An arginine on one of the target's helices, hydrogen-bonding to the binder's backbone, is the landmark of this site, which is otherwise rich in leucines and glutamines. The target is prefoldin subunit beta from Candidatus Lokiarchaeota, and the binder is a 73-residue minibinder. All structures and binding effects here are computed, not measured, and may be mistaken.

Target: MTINPNDISPELREKLMNLQNLQNNLEFIVNQRIQLESQLRETELAIEELEKTDPDEIVYKSIGGIMVKSSKDKLLSEKKNAKTTSEMRVKTLKQKEERTRNQLQQLSQTLQSELQQQSA

Starting binder: PPPEESEKDEEKAEELSSEAETLMEEFYESDDSREKRALLIAMLSILAQMAQISPYSGIVFDDEFSEILKLFS

Folding the sequences together gives this model.
């Protein structure tokens, strides 16, 4: 069932399309943040387990599905660097997410006002 | 991978989503352009409320709104 085109101005239709674009962008950003937070949690767990490991114990890291021998100190340093990088990326994504949510809310409120004005 | 979400926000998001689904059904069934406009205004109010809820609820919201917009195309 389609709406009569004469009931929706071109300006209103454009804003509804912009609203949909903001929703799609928000979904994309949220999915990226969730995936990165999962990776960050895995990195944090790896650091926790490595800190419990004896300094002389043989440790392995995965490279392309192949387990390669490494050292506790080297792997721990690499994981701590990865943690810091991931934390910064999560923070950036959260800031972009907040801005996108505010834009969505503002456009929704503008559309509500314009639709109410046209109902007269 | 689930984000940490408050139980209150998740419950509110479910209430808003259910309300939006009901409004969308009424919008689809209406033959009156004034009634359709009023239903769209109500759905936009729900959208504004959902946009301020937990990031997880935003994903659910996008699916519901995309169906609503298809009715205007």

That arginine is Arg101. The binder's second helix runs along the target between Arg101 and Ser119, while its third helix meets the stretch from Ile8 to Glu27. Each mutant is made from the running best, initially this starting design.

## Mutant 1: P55L

The binder's loop residue Pro55 touches target Arg33 and Glu97, and its backbone hydrogen-bonds to Arg101. With P55L in place, the target is predicted to be engaged worse than by the running best. No reliable pose emerges; proline's rigidity may help shape this loop.

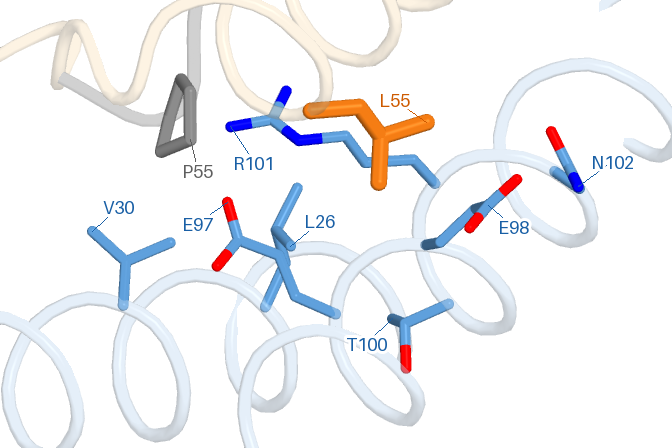
P55L overlaid on the earlier pose, with the old side chain gray, the new one orange, and target residues including Glu97 and Arg101 blue. These views use one predicted model apiece and draw its polar contacts as dashes; the text follows the consensus of the predictions, so the two can differ.

## Mutant 2: A51R+F72I

Binder Ala51 meets target Arg101 and Leu104, while Phe72 rests on target Ile8 and Leu16, with a backbone bond to Arg13. The prediction for A51R+F72I: a worse binder. Its placement is uncertain. Crowding at 51 or loss of the aromatic ring could be responsible.

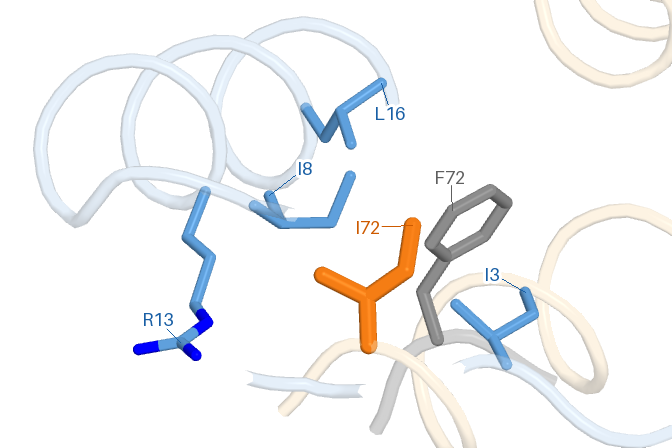
F72I beside target Ile8, Arg13 and Leu16.

## Mutant 3: F65M+K70E

In the third helix, Phe65 lies against target Leu19, Gln20 and Gln23, and Lys70 has no lasting partner. F65M+K70E in the binder strengthens predicted binding and becomes the running best. The pose shifts, Met65 makes no stable contact, and Glu70 forms a salt bridge with target Arg13. Pairing opposite charges plausibly helps, though neither swap is tested alone.

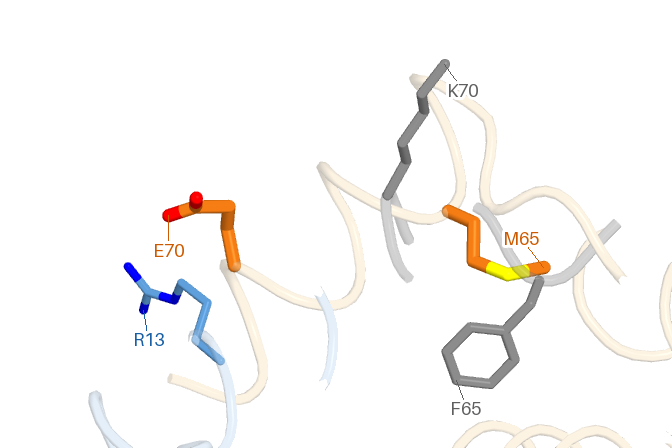
F65M+K70E with target Arg13, the old binder overlaid on the new pose.

## Mutant 4: L44R

Leu44, in the second helix, nestles against target Leu111 and Gln112. With L44R in place, modelled engagement is far worse, and no dependable pose is found. A charged side chain probably pays heavily for shedding water in this leucine-rich patch.

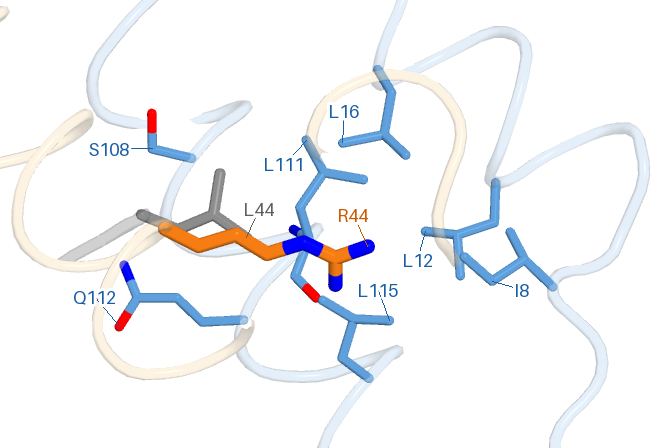
L44R overlaid on the earlier pose, near target Leu111, Gln112 and Leu115.

## Mutant 5: P3F

Pro3, near the binder's amino terminus, has no regular contact with the target. P3F: a better binder by prediction, and the swap is kept. Phe3 lies against target Arg101, and binder Ala48 and Tyr56 gain hydrogen bonds to target Gln105 and Asn31, respectively. Aromatic rings pair well with arginine's flat, positive group, which may explain the gain.

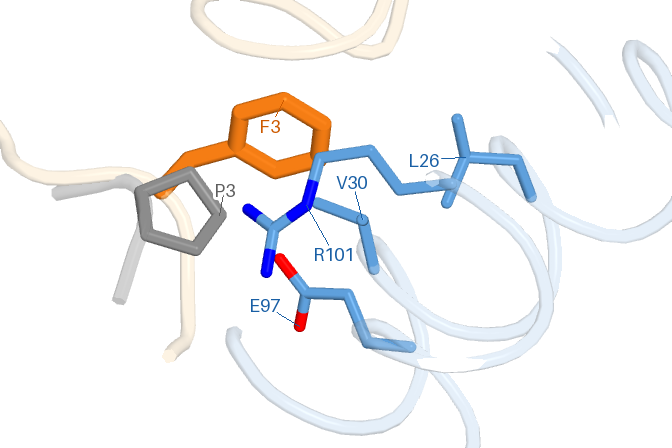
P3F near target Leu26, Val30, Glu97 and Arg101.

## Mutant 6: A48L+A51W

Binder Ala48 makes a backbone hydrogen bond to target Gln105, and Ala51 sits against target Leu104 and Gln105. A48L+A51W in the second helix greatly weakens computed binding. The pose is unresolved, but the larger side chains may hold the helices apart.

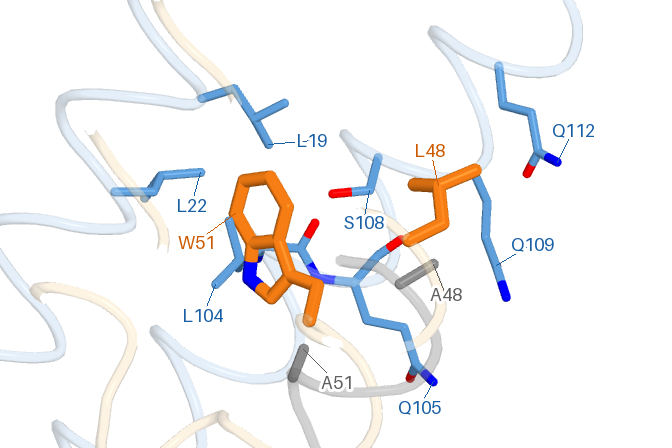
A48L+A51W overlaid on the earlier pose, near target Leu104, Gln105 and Ser108.

## Mutant 7: S45D+A51G+I59Y

Binder Ser45 grazes target Gln112, Ala51 meets target Leu104 and Gln105, and Ile59 bonds through its backbone to target Gln23. With S45D+A51G+I59Y in place, predicted engagement is far worse. There is no trustworthy pose to separate the effects of added charge, a helix-loosening glycine and a bulkier loop.

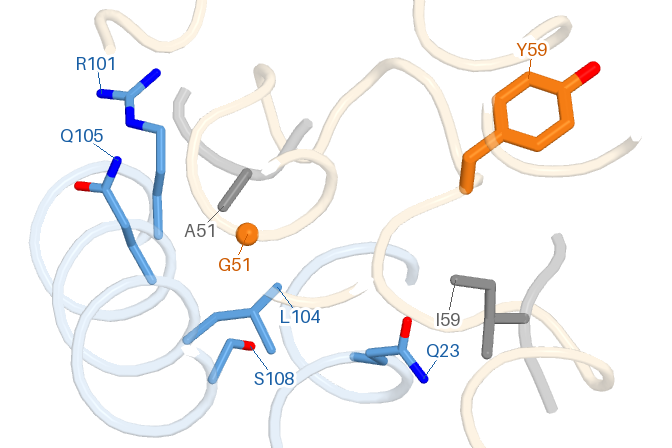
I59Y+A51G overlaid on the earlier pose, with target Gln23, Leu104 and Gln105.

## Mutant 8: F3P+E70S+S73N

Binder Phe3 touches target Arg101, Glu70 meets target Ile8 and Arg13, and Ser73 mainly brushes the target's amino-terminal region. F3P+E70S+S73N: a far worse binder in the model, without a settled pose. Undoing the helpful Phe3 swap probably contributes, though the others may too.

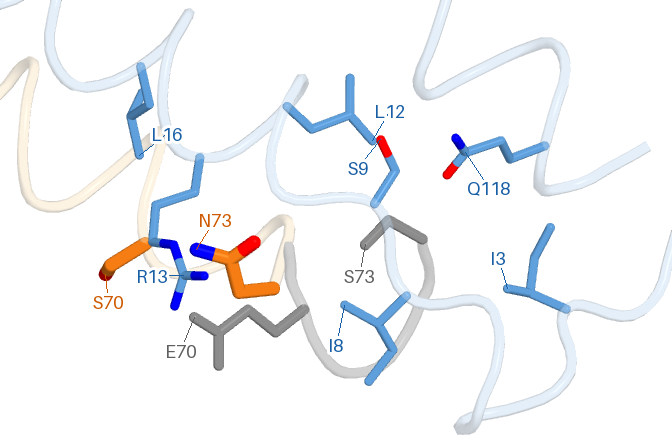
S73N+E70S overlaid on the earlier pose, near target Ile8 and Arg13.

## Mutant 9: I41M

Ile41, in the second helix, presses against target Leu115 and Gln116. I41M in the binder weakens predicted binding. Methionine keeps both partners, although binder Glu70 loses touch with target Ile8. The stiffer, branched isoleucine may simply fit better.

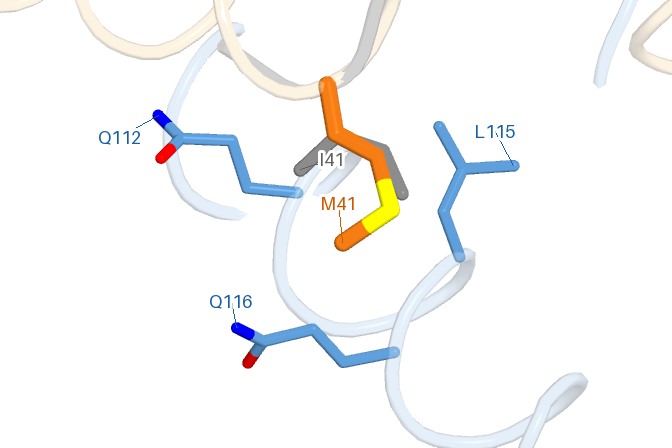
I41M beside target Gln112, Leu115 and Gln116.

## Mutant 10: F61L

The binder's loop residue Phe61 now covers target Leu16 and Leu19, with a backbone bond to Gln20. With F61L in place, the target is expected to be engaged far worse. Leucine retains these partners, but binder Leu47, Ala48 and Glu70 lose contacts elsewhere, suggesting that the ring supports the wider fit.

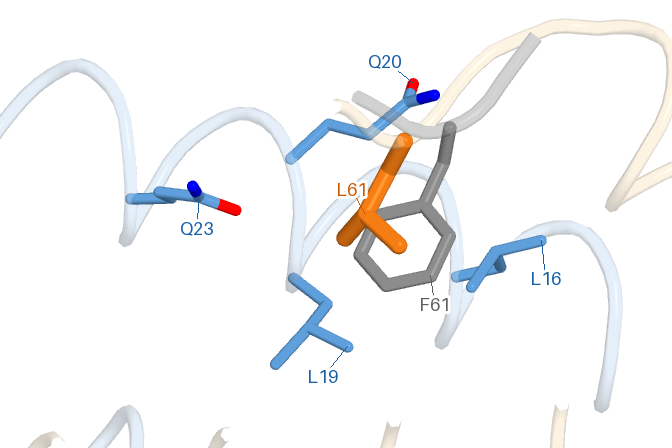
F61L with target Leu16, Leu19, Gln20 and Gln23.

## Mutant 11: P2Y+L44N+S73V

Binder Pro2 touches target Lys94, Leu44 sits on target Leu111 and Gln112, and Ser73 makes only glancing contacts. P2Y+L44N+S73V: a far worse predicted binder, with no clear placement. Losing hydrophobic Leu44 is a reasonable suspect given L44R, but its effect is not isolated here.

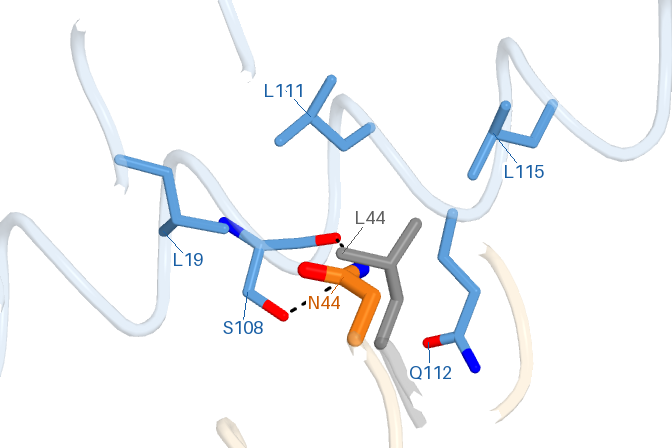
L44N near target Leu111, Gln112 and Leu115.

## Mutant 12: G58I

Gly58, in the binder's loop, has no consistent target partner. G58I weakens modelled binding. Ile58 reaches target Glu27, but the pose shifts and binder Ala48, Pro55 and Tyr56 lose contacts. The new packing may not repay the cost of rearranging the loop.

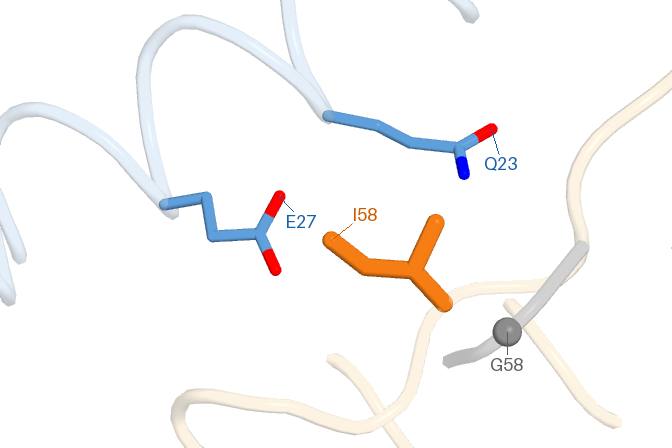
G58I beside target Gln23 and Glu27.

## Mutant 13: R37F+P55N

Binder Arg37 hydrogen-bonds to the backbone of target Leu115 and touches Ser119; binder Pro55 now rests on target Leu26 and Val30. With R37F+P55N in place, computed engagement is far worse and the pose uncertain. Phenylalanine cannot supply that hydrogen bond, and asparagine lacks proline's rigidity, so either could matter.

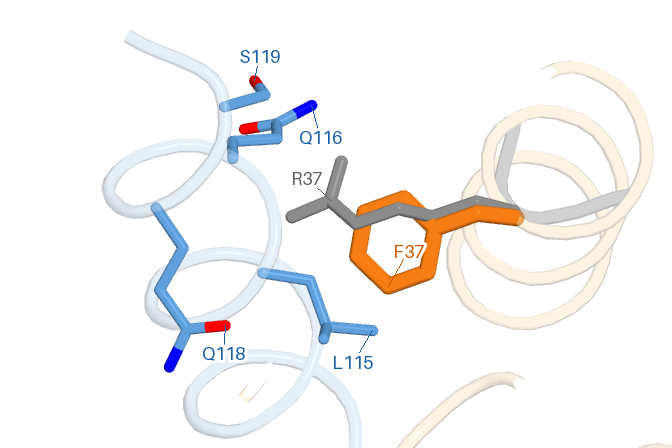
R37F overlaid on the earlier pose, near target Leu115, Gln118 and Ser119.

## Mutant 14: S57A+D62R+E70A

Binder Ser57 hydrogen-bonds to target Gln23, Asp62 has no stable partner, and Glu70 touches target Ile8 and pairs with Arg13. S57A+D62R+E70A: a better predicted binder, and the new running best.

In a shifted pose, Arg62 lies on target Gln23, hydrogen-bonds to Asn24 and forms a salt bridge with Glu27. Binder Ala57 holds Gln23 through its backbone, while Ala70 gives up the earlier salt bridge. Asp62 began near the like-charged Glu27, so charge reversal is an attractive explanation, though unproven among these combined swaps.

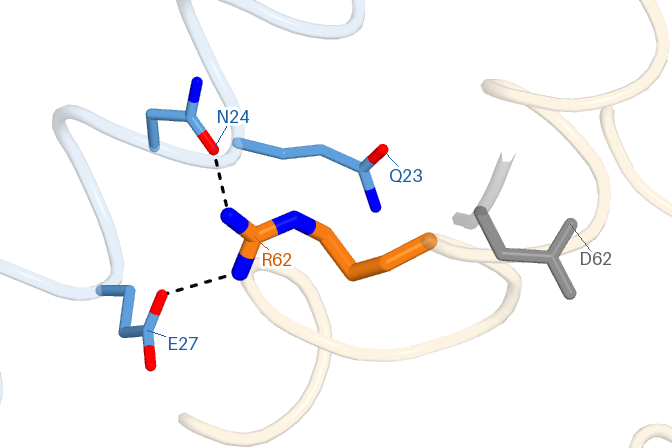
D62R with target Gln23, Asn24 and Glu27, the old binder overlaid on the new pose.

## Mutant 15: S33P

Ser33, at the start of the second helix, makes no persistent target contact. S33P in the binder strengthens predicted binding and is carried forward. Pro33 only skims target Asn6, while binder Gln52 gains a hydrogen bond to target Asn102. Proline may steady the helix's first turn; the local contact explains little.

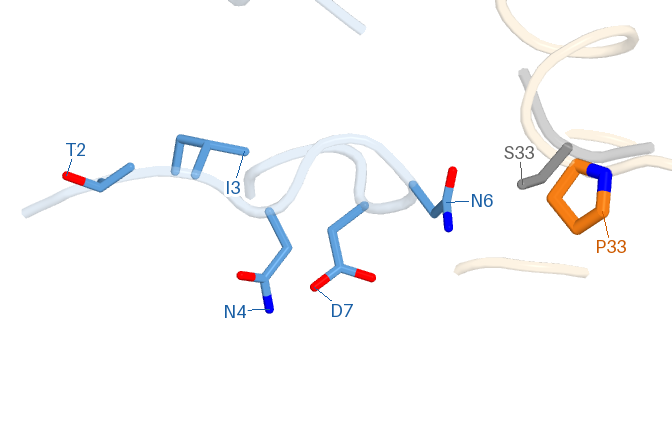
S33P near target Asn4, Asn6 and Asp7.

## Mutant 16: F61L

In the current running best, binder Phe61 no longer touches the target consistently. With F61L in place, modelled engagement is again far worse. Leu61 also lacks a regular partner, yet the pose shifts and binder Arg37, Leu40 and Gln52 lose contacts. The ring may therefore support the binder's own structure.

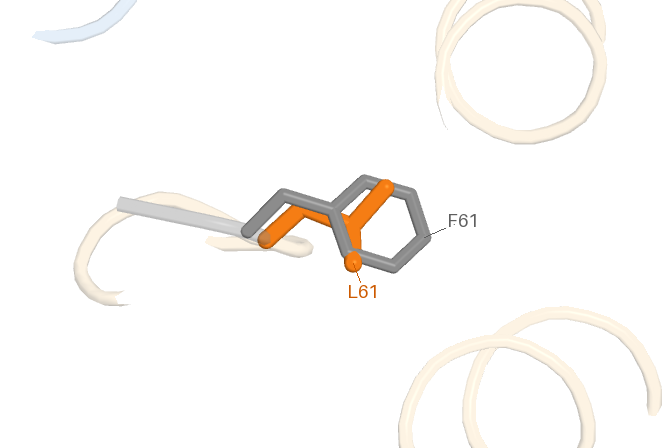
F61L, with no target residue close enough to be drawn.

## What the target wants

The overall best is mutant 15, predicted to bind far better than the start, with a confidently modelled interface. It carries P3F+S33P+S57A+D62R+F65M+K70A.

Final binder: PPFEESEKDEEKAEELSSEAETLMEEFYESDDPREKRALLIAMLSILAQMAQISPYAGIVFRDEMSEILALFS

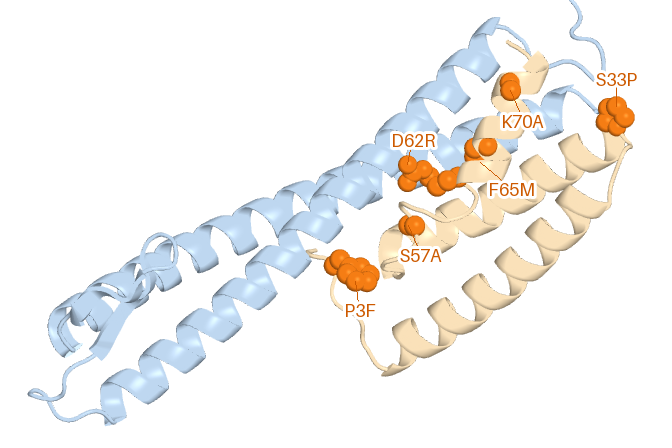
The final complex, with the target pale blue, the binder pale orange, and side chains that differ from the start as orange spheres.

The predictions favor a hydrophobic face on the binder's second helix, where Leu40, Ile41, Leu44 and Leu47 cover target Leu16, Leu19, Leu104, Leu111 and Leu115. Binder Arg37 adds hydrogen bonds to the target's backbone. Around target Arg101, they favor an aromatic ring at binder position 3, backbone bonds from Ala51 and Ser54, and a polar Gln52 reaching target Asn102 and Gln105.

On the third helix, the favored design places a positive Arg62 opposite target Glu27, with hydrophobic Met65, Leu69 and Phe72 along target Leu19, Leu16 and Ile8. A salt bridge from position 70 appears dispensable.

The predictions also favor keeping binder Pro33, Pro55, Gly58 and especially Phe61, although none has a firm target contact in the final model. They argue against methionine at 41 and charge at 44. Less certainly, because these swaps come only in combinations, they argue against asparagine at 44, bulk at 48 and replacing the small Ala51.